# Mutating a nanobody against a clostridial cupin protein

The target was a cupin type-2 domain-containing protein from Clostridia, and the sequence used may represent one domain of it.

Target sequence: MGIKILHVDRDYVRIPLVPGGDARAVVWPGMGGKNASLHYVVMKPGQENVPHVHKMSEDIIYVIQGQGVAVDLDQGTEHPFTKGSVIYVPPGIQHTVKATGTEDYIVVGTLAPADTEMYLKAGIKW

Starting nanobody (VHH): DVQLQESGGGLVQAGGSLRLSCAASGSLLSMSVVGWWRQAPGKEREFVAHIFGDGSIYLADSVKGRFTISIDSAENTLALQMNRLKPEDTAVYYCFARVGRHYWGQGTQVTVSS

Modelled complex:
Amino acid sequence: MGIKILHVDRDYVRIPLVPGGDARAVVWPGMGGKNASLHYVVMKPGQENVPHVHKMSEDIIYVIQGQGVAVDLDQGTEHPFTKGSVIYVPPGIQHTVKATGTEDYIVVGTLAPADTEMYLKAGIKW
Amino acid sequence: DVQLQESGGGLVQAGGSLRLSCAASGSLLSMSVVGWWRQAPGKEREFVAHIFGDGSIYLADSVKGRFTISIDSAENTLALQMNRLKPEDTAVYYCFARVGRHYWGQGTQVTVSS
Repeated sequence: MGIKILHVDRDYVRIPLVPGGDARAVVWPGMGGKNASLHYVVMKPGQENVPHVHKMSEDIIYVIQGQGVAVDLDQGTEHPFTKGSVIYVPPGIQHTVKATGTEDYIVVGTLAPADTEMYLKAGIKW
Repeated sequence: DVQLQESGGGLVQAGGSLRLSCAASGSLLSMSVVGWWRQAPGKEREFVAHIFGDGSIYLADSVKGRFTISIDSAENTLALQMNRLKPEDTAVYYCFARVGRHYWGQGTQVTVSS
């Protein structure tokens, strides 16, 4: 596989991570991404993604726009973030993210390695 | 706002069992997280067990194999079945829910004597 140029509005599969929001898998095993996935996620203020755990994956999230809190459900802590923040979630941590403020929350998130169970649970086959 | 009320705490001998229950004012099945936390004297409150909105269950390592968490959807109650109790399980147990923010019950005392 050579270099690919992908676009978040064109080259994705939708995943049900955000009730009422928009989560797009752009780099993932189904298109040939082997050691990582990349997701583009939009949440409206007040929205929260589904609580989850990535058993084997580091979760690295760059905040393009908006603000919110990353919630650590193992420690019972909340960690505020803004535009330009990077959220790092170690493997095995129970967590969720809530958008706050008045702007849409827009992020790019990567899982290393890709969490194949996440796609299978969503009914996505490759 | 979500109201949470625990019941079922008490004194029990080591090796014994207790069943905690939590009544909620909103539908437990619609909440993103429901569960139990505990706080022993002089310690921080710690996670015990969660059920996520998708039905996934997570237990603290210290209680795996001994505790079981479940929802009775007909009664809208959350239960914690605690078996093979140890003195180290002595704590105030709090019902927990997350729906946009965290909600806590008032707590129920569990005391395990040797």

Residues are numbered sequentially along each chain, not by an antibody scheme. All structures and all changes in binding described here came from computation, not experiment.

The site on the target was made up largely of loop residues (E48, P51 to V53, K55, L73 to Q75 and Q94), with strand residues including V71, G76, T96 and K98, and the helical K121. The starting nanobody approached it with all three CDRs and with framework residues W37 and F47. Each variant was built on the incumbent, the best design up to that point, and compared with it.

## Y58->V

The CDR2 mutation Y58->V scored far below the starting design. The tyrosine had packed against target V53 and Q94, whereas valine reached only Q94. Binder F52 also lost V53, and binder R98 lost target T96. New contacts, from binder D54 to target V50 and binder H102 to target G76, apparently did not compensate for the looser packing. The starting design remained the incumbent.

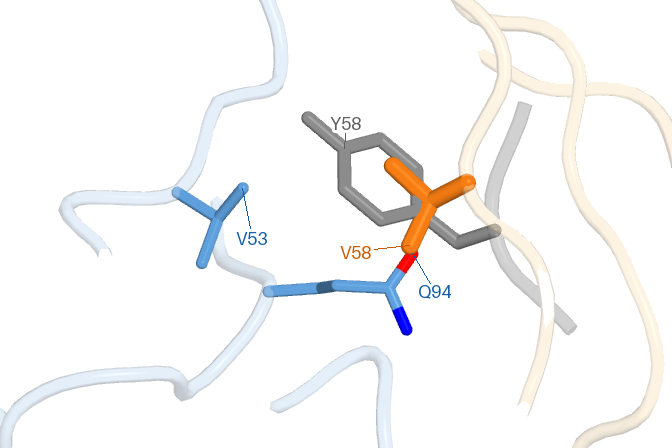
Y58->V beside target V53 and Q94, with the old side chain in gray, the new one in orange and target residues in blue. Only one of the repeated predictions is pictured each time, with dashes for its possible hydrogen bonds; the text goes by what most predictions agree on, which may be fewer bonds.

## H102->M

With H102->M in CDR3, predicted binding was stronger. The histidine had only grazed target V71, L73 and E78. Methionine settled against target G76, and framework W37 gained a contact with target D74. A flexible, nonpolar side chain may fit the exposed backbone at a glycine better than a rigid, polar ring does. This variant became the incumbent.

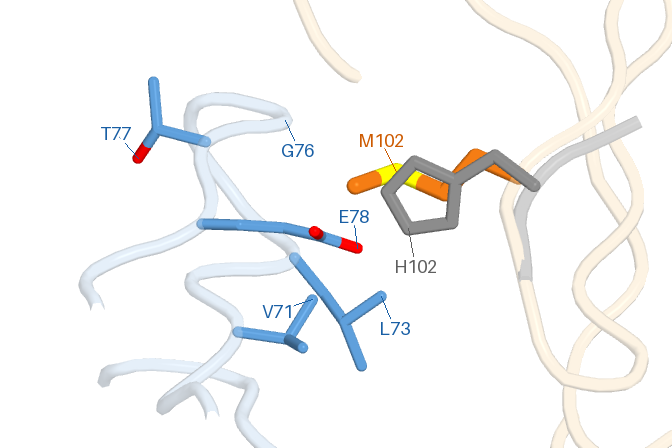
H102->M with target V71, L73, G76, T77 and E78.

## F52->N

F52->N, in CDR2, made the nanobody much less likely to bind, by the model. The phenylalanine had lain against target P51, H52, V53 and Q94, and without it no reliable binding arrangement emerged. The small, polar asparagine probably could not replace the broad surface that an aromatic ring offers to proline and valine. F52 was retained.

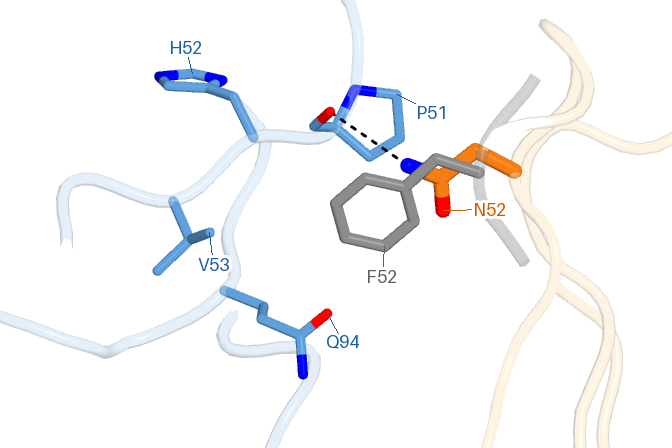
F52->N with target P51, H52, V53 and Q94.

## H50->P

The modelled interface deteriorated sharply with H50->P in CDR2. The histidine had packed against target L73 and hydrogen-bonded to target Q94, but the variant could not be placed on the target with confidence. Proline has no side-chain group for that bond and may also have distorted the local backbone. The mutation was discarded.

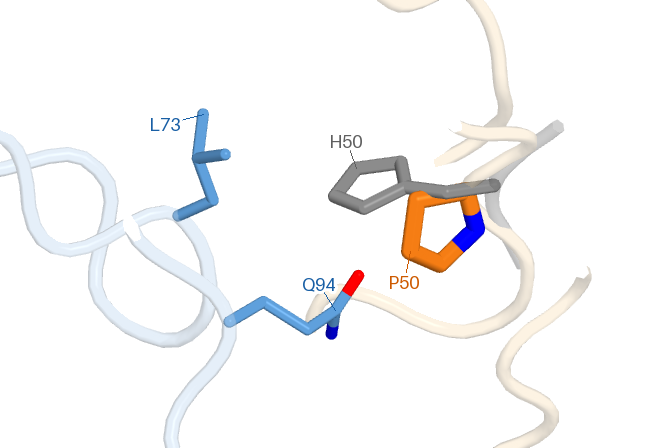
H50->P, superimposed on the earlier design's pose, with target L73 and Q94.

## S32->I, G100->V and M102->Q

A variant combining S32->I in CDR1 with G100->V and M102->Q in CDR3 scored far below the incumbent. Previously, S32 had touched target P51, the G100 backbone had hydrogen-bonded to target K98, and M102 had rested on target G76. The variant's position on the target was uncertain. Branched side chains at 32 and 100 might have crowded the interface, and glutamine made position 102 more polar, but these effects could not be separated. None of the mutations was kept.

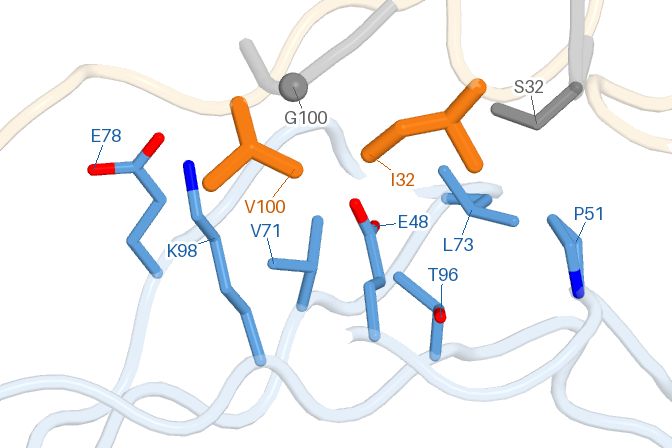
S32->I and G100->V with target E48, P51, V71, L73, E78, T96 and K98.

## D54->W, F96->W and R98->N

Predicted binding was much weaker when D54->W in CDR2 was joined by F96->W and R98->N in CDR3. In the incumbent, D54 formed a salt bridge with target K121, and F96 lay at the fringe of target L73. R98 paired with target E48 and E78 while packing against V71 and T96. The variant removed the charges behind these salt bridges and added bulky rings, and it yielded no dependable complex. No single mutation could be blamed, and the incumbent stood.

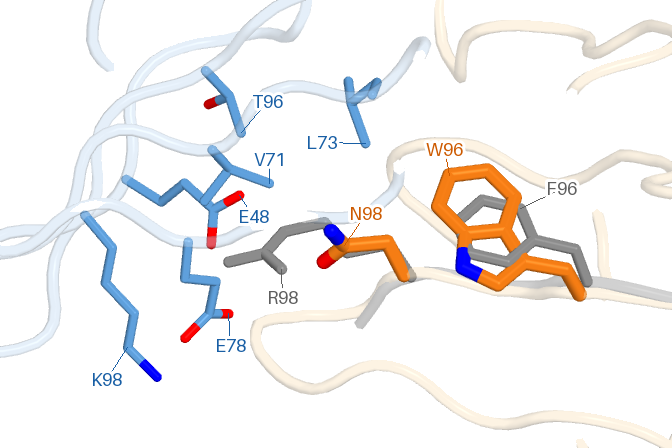
R98->N and F96->W, superimposed on the earlier design's pose, with target E48, V71, L73, E78, T96 and K98.

## G100->R

On its own, G100->R in CDR3 was predicted to bind far worse. The backbone hydrogen bond to target K98 persisted, so the contacts did not explain the decline. A positive charge near that lysine could have been unfavorable, or the loop may have needed the conformational freedom of glycine. The mutation was not adopted.

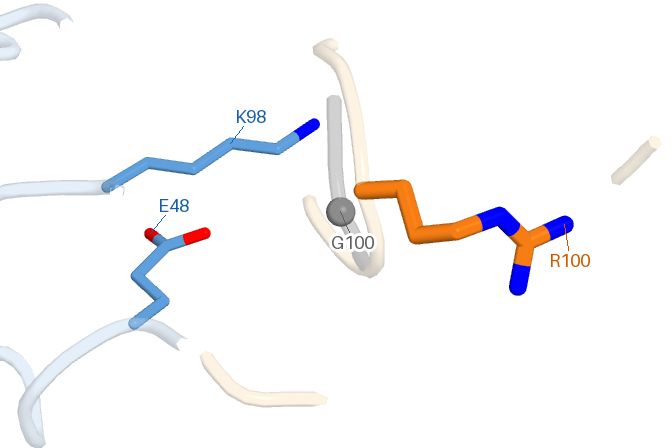
G100->R with target E48 and K98.

## G100->E

The oppositely charged G100->E also scored below the incumbent, though by less than arginine had. The backbone again held target K98, but the glutamate formed no salt bridge with it. Since both charges were unfavorable, charge alone seemed an insufficient explanation. Glycine stayed in place.

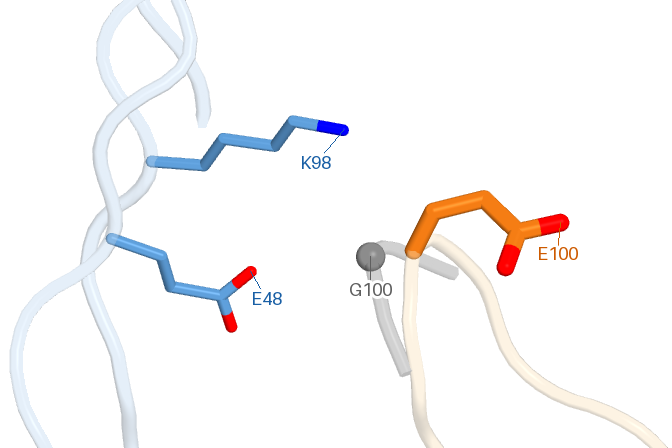
G100->E with target E48 and K98.

## G100->A

G100->A left the nanobody far less likely to bind, by the model. Where glycine had bonded to target K98 through its backbone, an added methyl group was enough to make the binding geometry uncertain. Together with the charged variants, this suggested a need for glycine itself, perhaps for backbone angles that other residues adopt poorly. The contacts did not reveal why alanine fared worse than glutamate. The incumbent was unchanged.

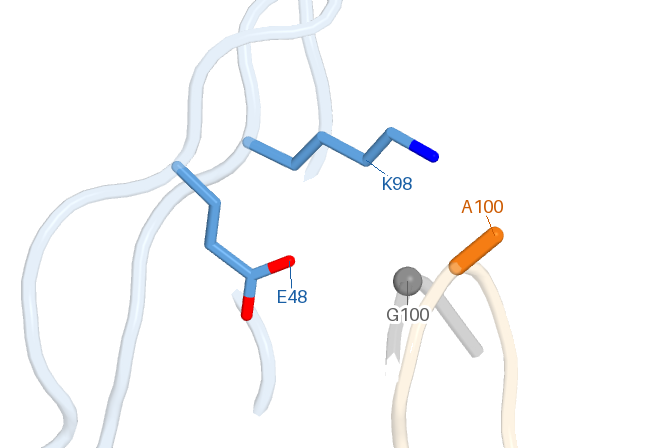
G100->A with target E48 and K98.

## S32->R

For S32->R in CDR1, predicted binding fell steeply. The small serine had sat against target P51, and the arginine variant had no well-defined placement. A long, positively charged side chain may have been hard to accommodate so close to this target loop. The mutation was dropped.

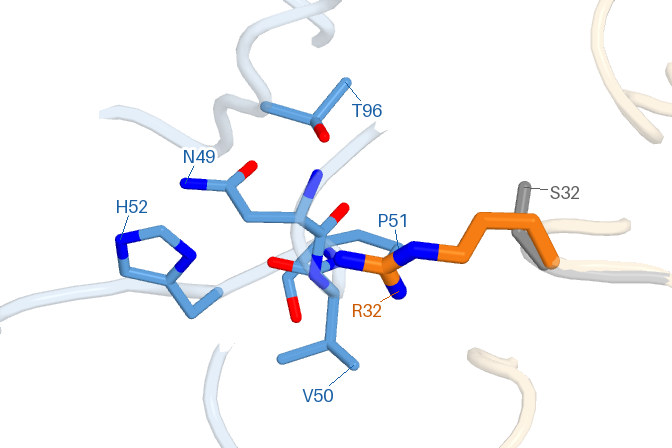
S32->R, superimposed on the earlier design's pose, with target N49, V50, P51, H52 and T96.

## H50->R

H50->R scored far below the incumbent, and its complex could not be modelled confidently. Arginine, unlike proline, can donate hydrogen bonds, yet it was no substitute for histidine against target L73 and Q94. Both results were consistent with a need for a compact ring that packs on the leucine while presenting a polar atom to the glutamine. H50 was kept.

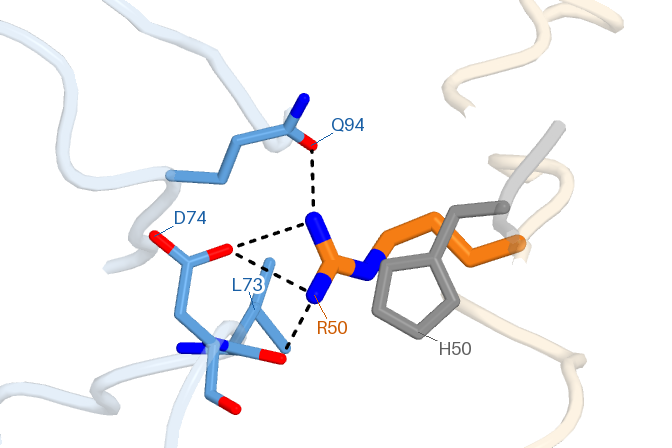
H50->R with target L73, D74 and Q94.

## V33->M, Y58->V and G100->K

The modelled interface deteriorated greatly with V33->M in CDR1, Y58->V in CDR2 and G100->K in CDR3. The original residues had contacted target P51 and L73 (V33), V53 and Q94 (Y58), and K98 (G100). No trustworthy arrangement was found for the variant. Because Y58->V and other replacements of G100 had already been unfavorable alone, the result said little about methionine at 33. The combination was discarded.

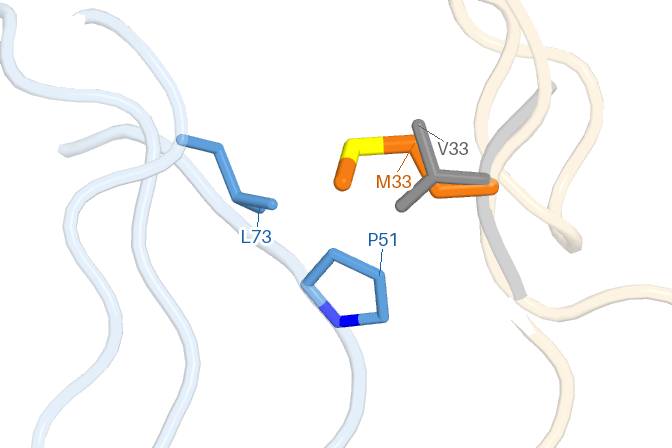
V33->M, superimposed on the earlier design's pose, with target P51 and L73.

## S32->D, S56->D and R98->Y

The variant carrying S32->D in CDR1, S56->D in CDR2 and R98->Y in CDR3 was predicted to bind better. S56 had only marginal contact with target K121 in the incumbent, whereas D56 formed a salt bridge with it. At position 98, tyrosine gave up the arginine's salt bridges to target E48 and E78 and its contact with V71. Instead it hydrogen-bonded to E48 and packed against E48, P51, L73 and T96, a mixed surface plausibly suited to a ring with a polar tip.

D32 kept the contact with target P51 but brought a negative charge near target E48, a possible cost. The gain belonged to the set as a whole, and all three mutations passed into the new incumbent.

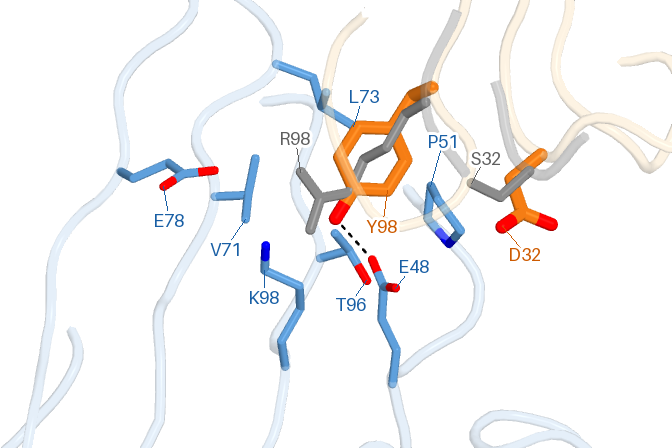
R98->Y and S32->D with target E48, P51, V71, L73, E78, T96 and K98.

## Y58->T

Y58->T left predicted binding about the same. As with valine, target V53 lost contact with both position 58 and binder F52. Threonine, however, hydrogen-bonded to target Q94 as well as packing against it. Its hydroxyl may have offset the lost packing in a way the similarly sized valine could not, although the two were tested in different backgrounds. The incumbent kept Y58.

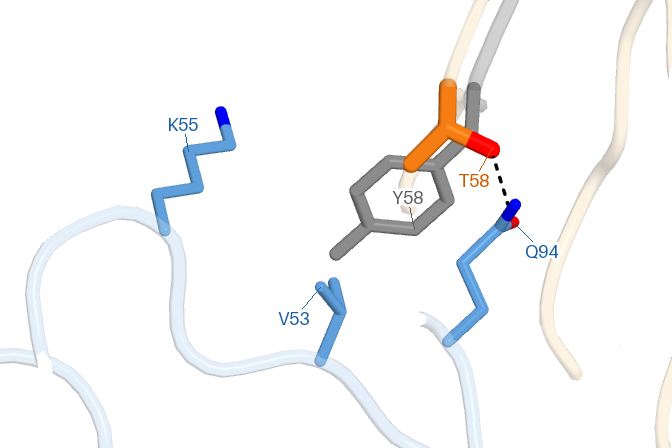
Y58->T with target V53, K55 and Q94.

## D56->G

With D56->G in CDR2, the nanobody scored below the incumbent. Glycine made no persistent contact with the target, and the salt bridges to target K121 disappeared from both position 56 and the neighboring D54. This suggested that the aspartates held the lysine together, although added loop flexibility may also have contributed. D56 was retained.

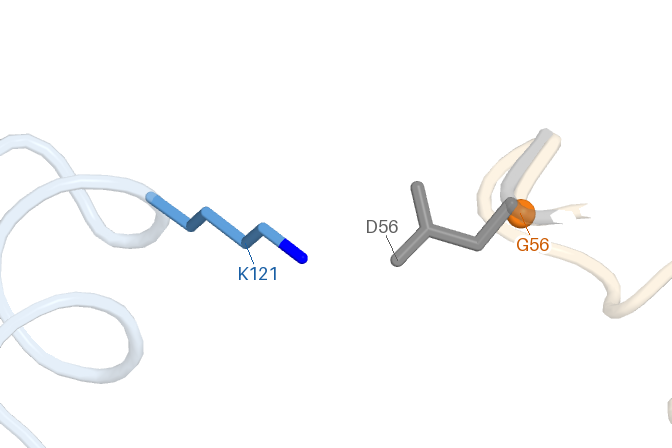
D56->G with target K121.

## Y98->H

Predicted binding was far weaker after Y98->H in CDR3. Tyrosine had hydrogen-bonded to target E48 while packing against P51, L73 and T96, and the histidine variant lacked a convincing bound position. The smaller ring was probably too short to span this patch, which the long arginine had also been able to occupy. The mutation was not carried forward.

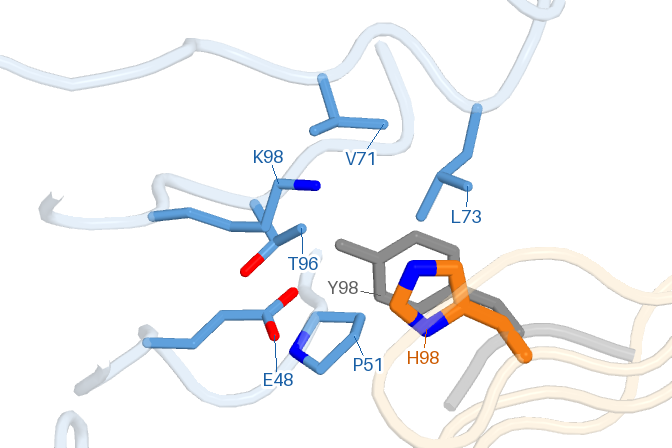
Y98->H, superimposed on the earlier design's pose, with target E48, P51, V71, L73, T96 and K98.

## The resulting design

The best design overall carried S32->D, S56->D, R98->Y and H102->M. It was predicted to bind far better than the starting nanobody, and its interface was modelled with confidence.

Final sequence: DVQLQESGGGLVQAGGSLRLSCAASGSLLSMDVVGWWRQAPGKEREFVAHIFGDGDIYLADSVKGRFTISIDSAENTLALQMNRLKPEDTAVYYCFAYVGRMYWGQGTQVTVSS

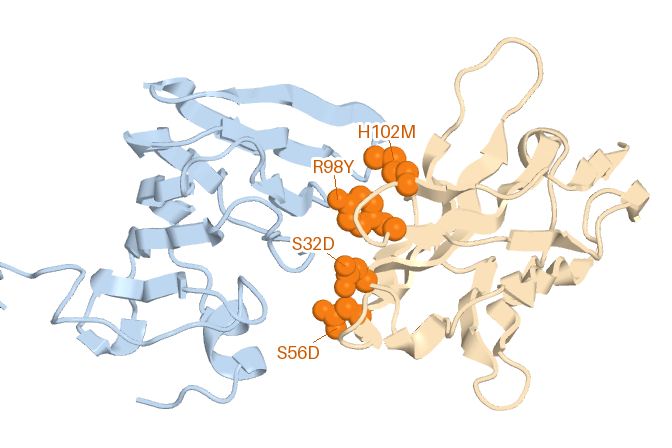
The whole final complex, with the target in pale blue, the binder in pale orange and side chains that differ from the start as orange spheres.

## What the predictions favored at this site

The predictions favored ring-bearing binder residues over the target's P51 to V53 loop, L73 and Q94. F52 supplied broad aromatic packing, and H50 combined packing with a hydrogen bond. Position 58 accepted tyrosine or threonine, which bonded to target Q94. Position 98 appeared to need a long side chain with a polar end directed at target E48, with tyrosine present in the best design.

Around this core, the model favored acidic binder residues at 54 and 56 facing target K121, glycine at 100 for the backbone bond to target K98, and methionine at 102 against target G76. Binder V33, W37 and F47 added packing, but none was tested alone, and neither was D32.

The changes to avoid, by these predictions, were replacing G100, placing proline or arginine at 50 or arginine at 32, and shortening side chains with F52->N, Y58->V, D56->G or Y98->H.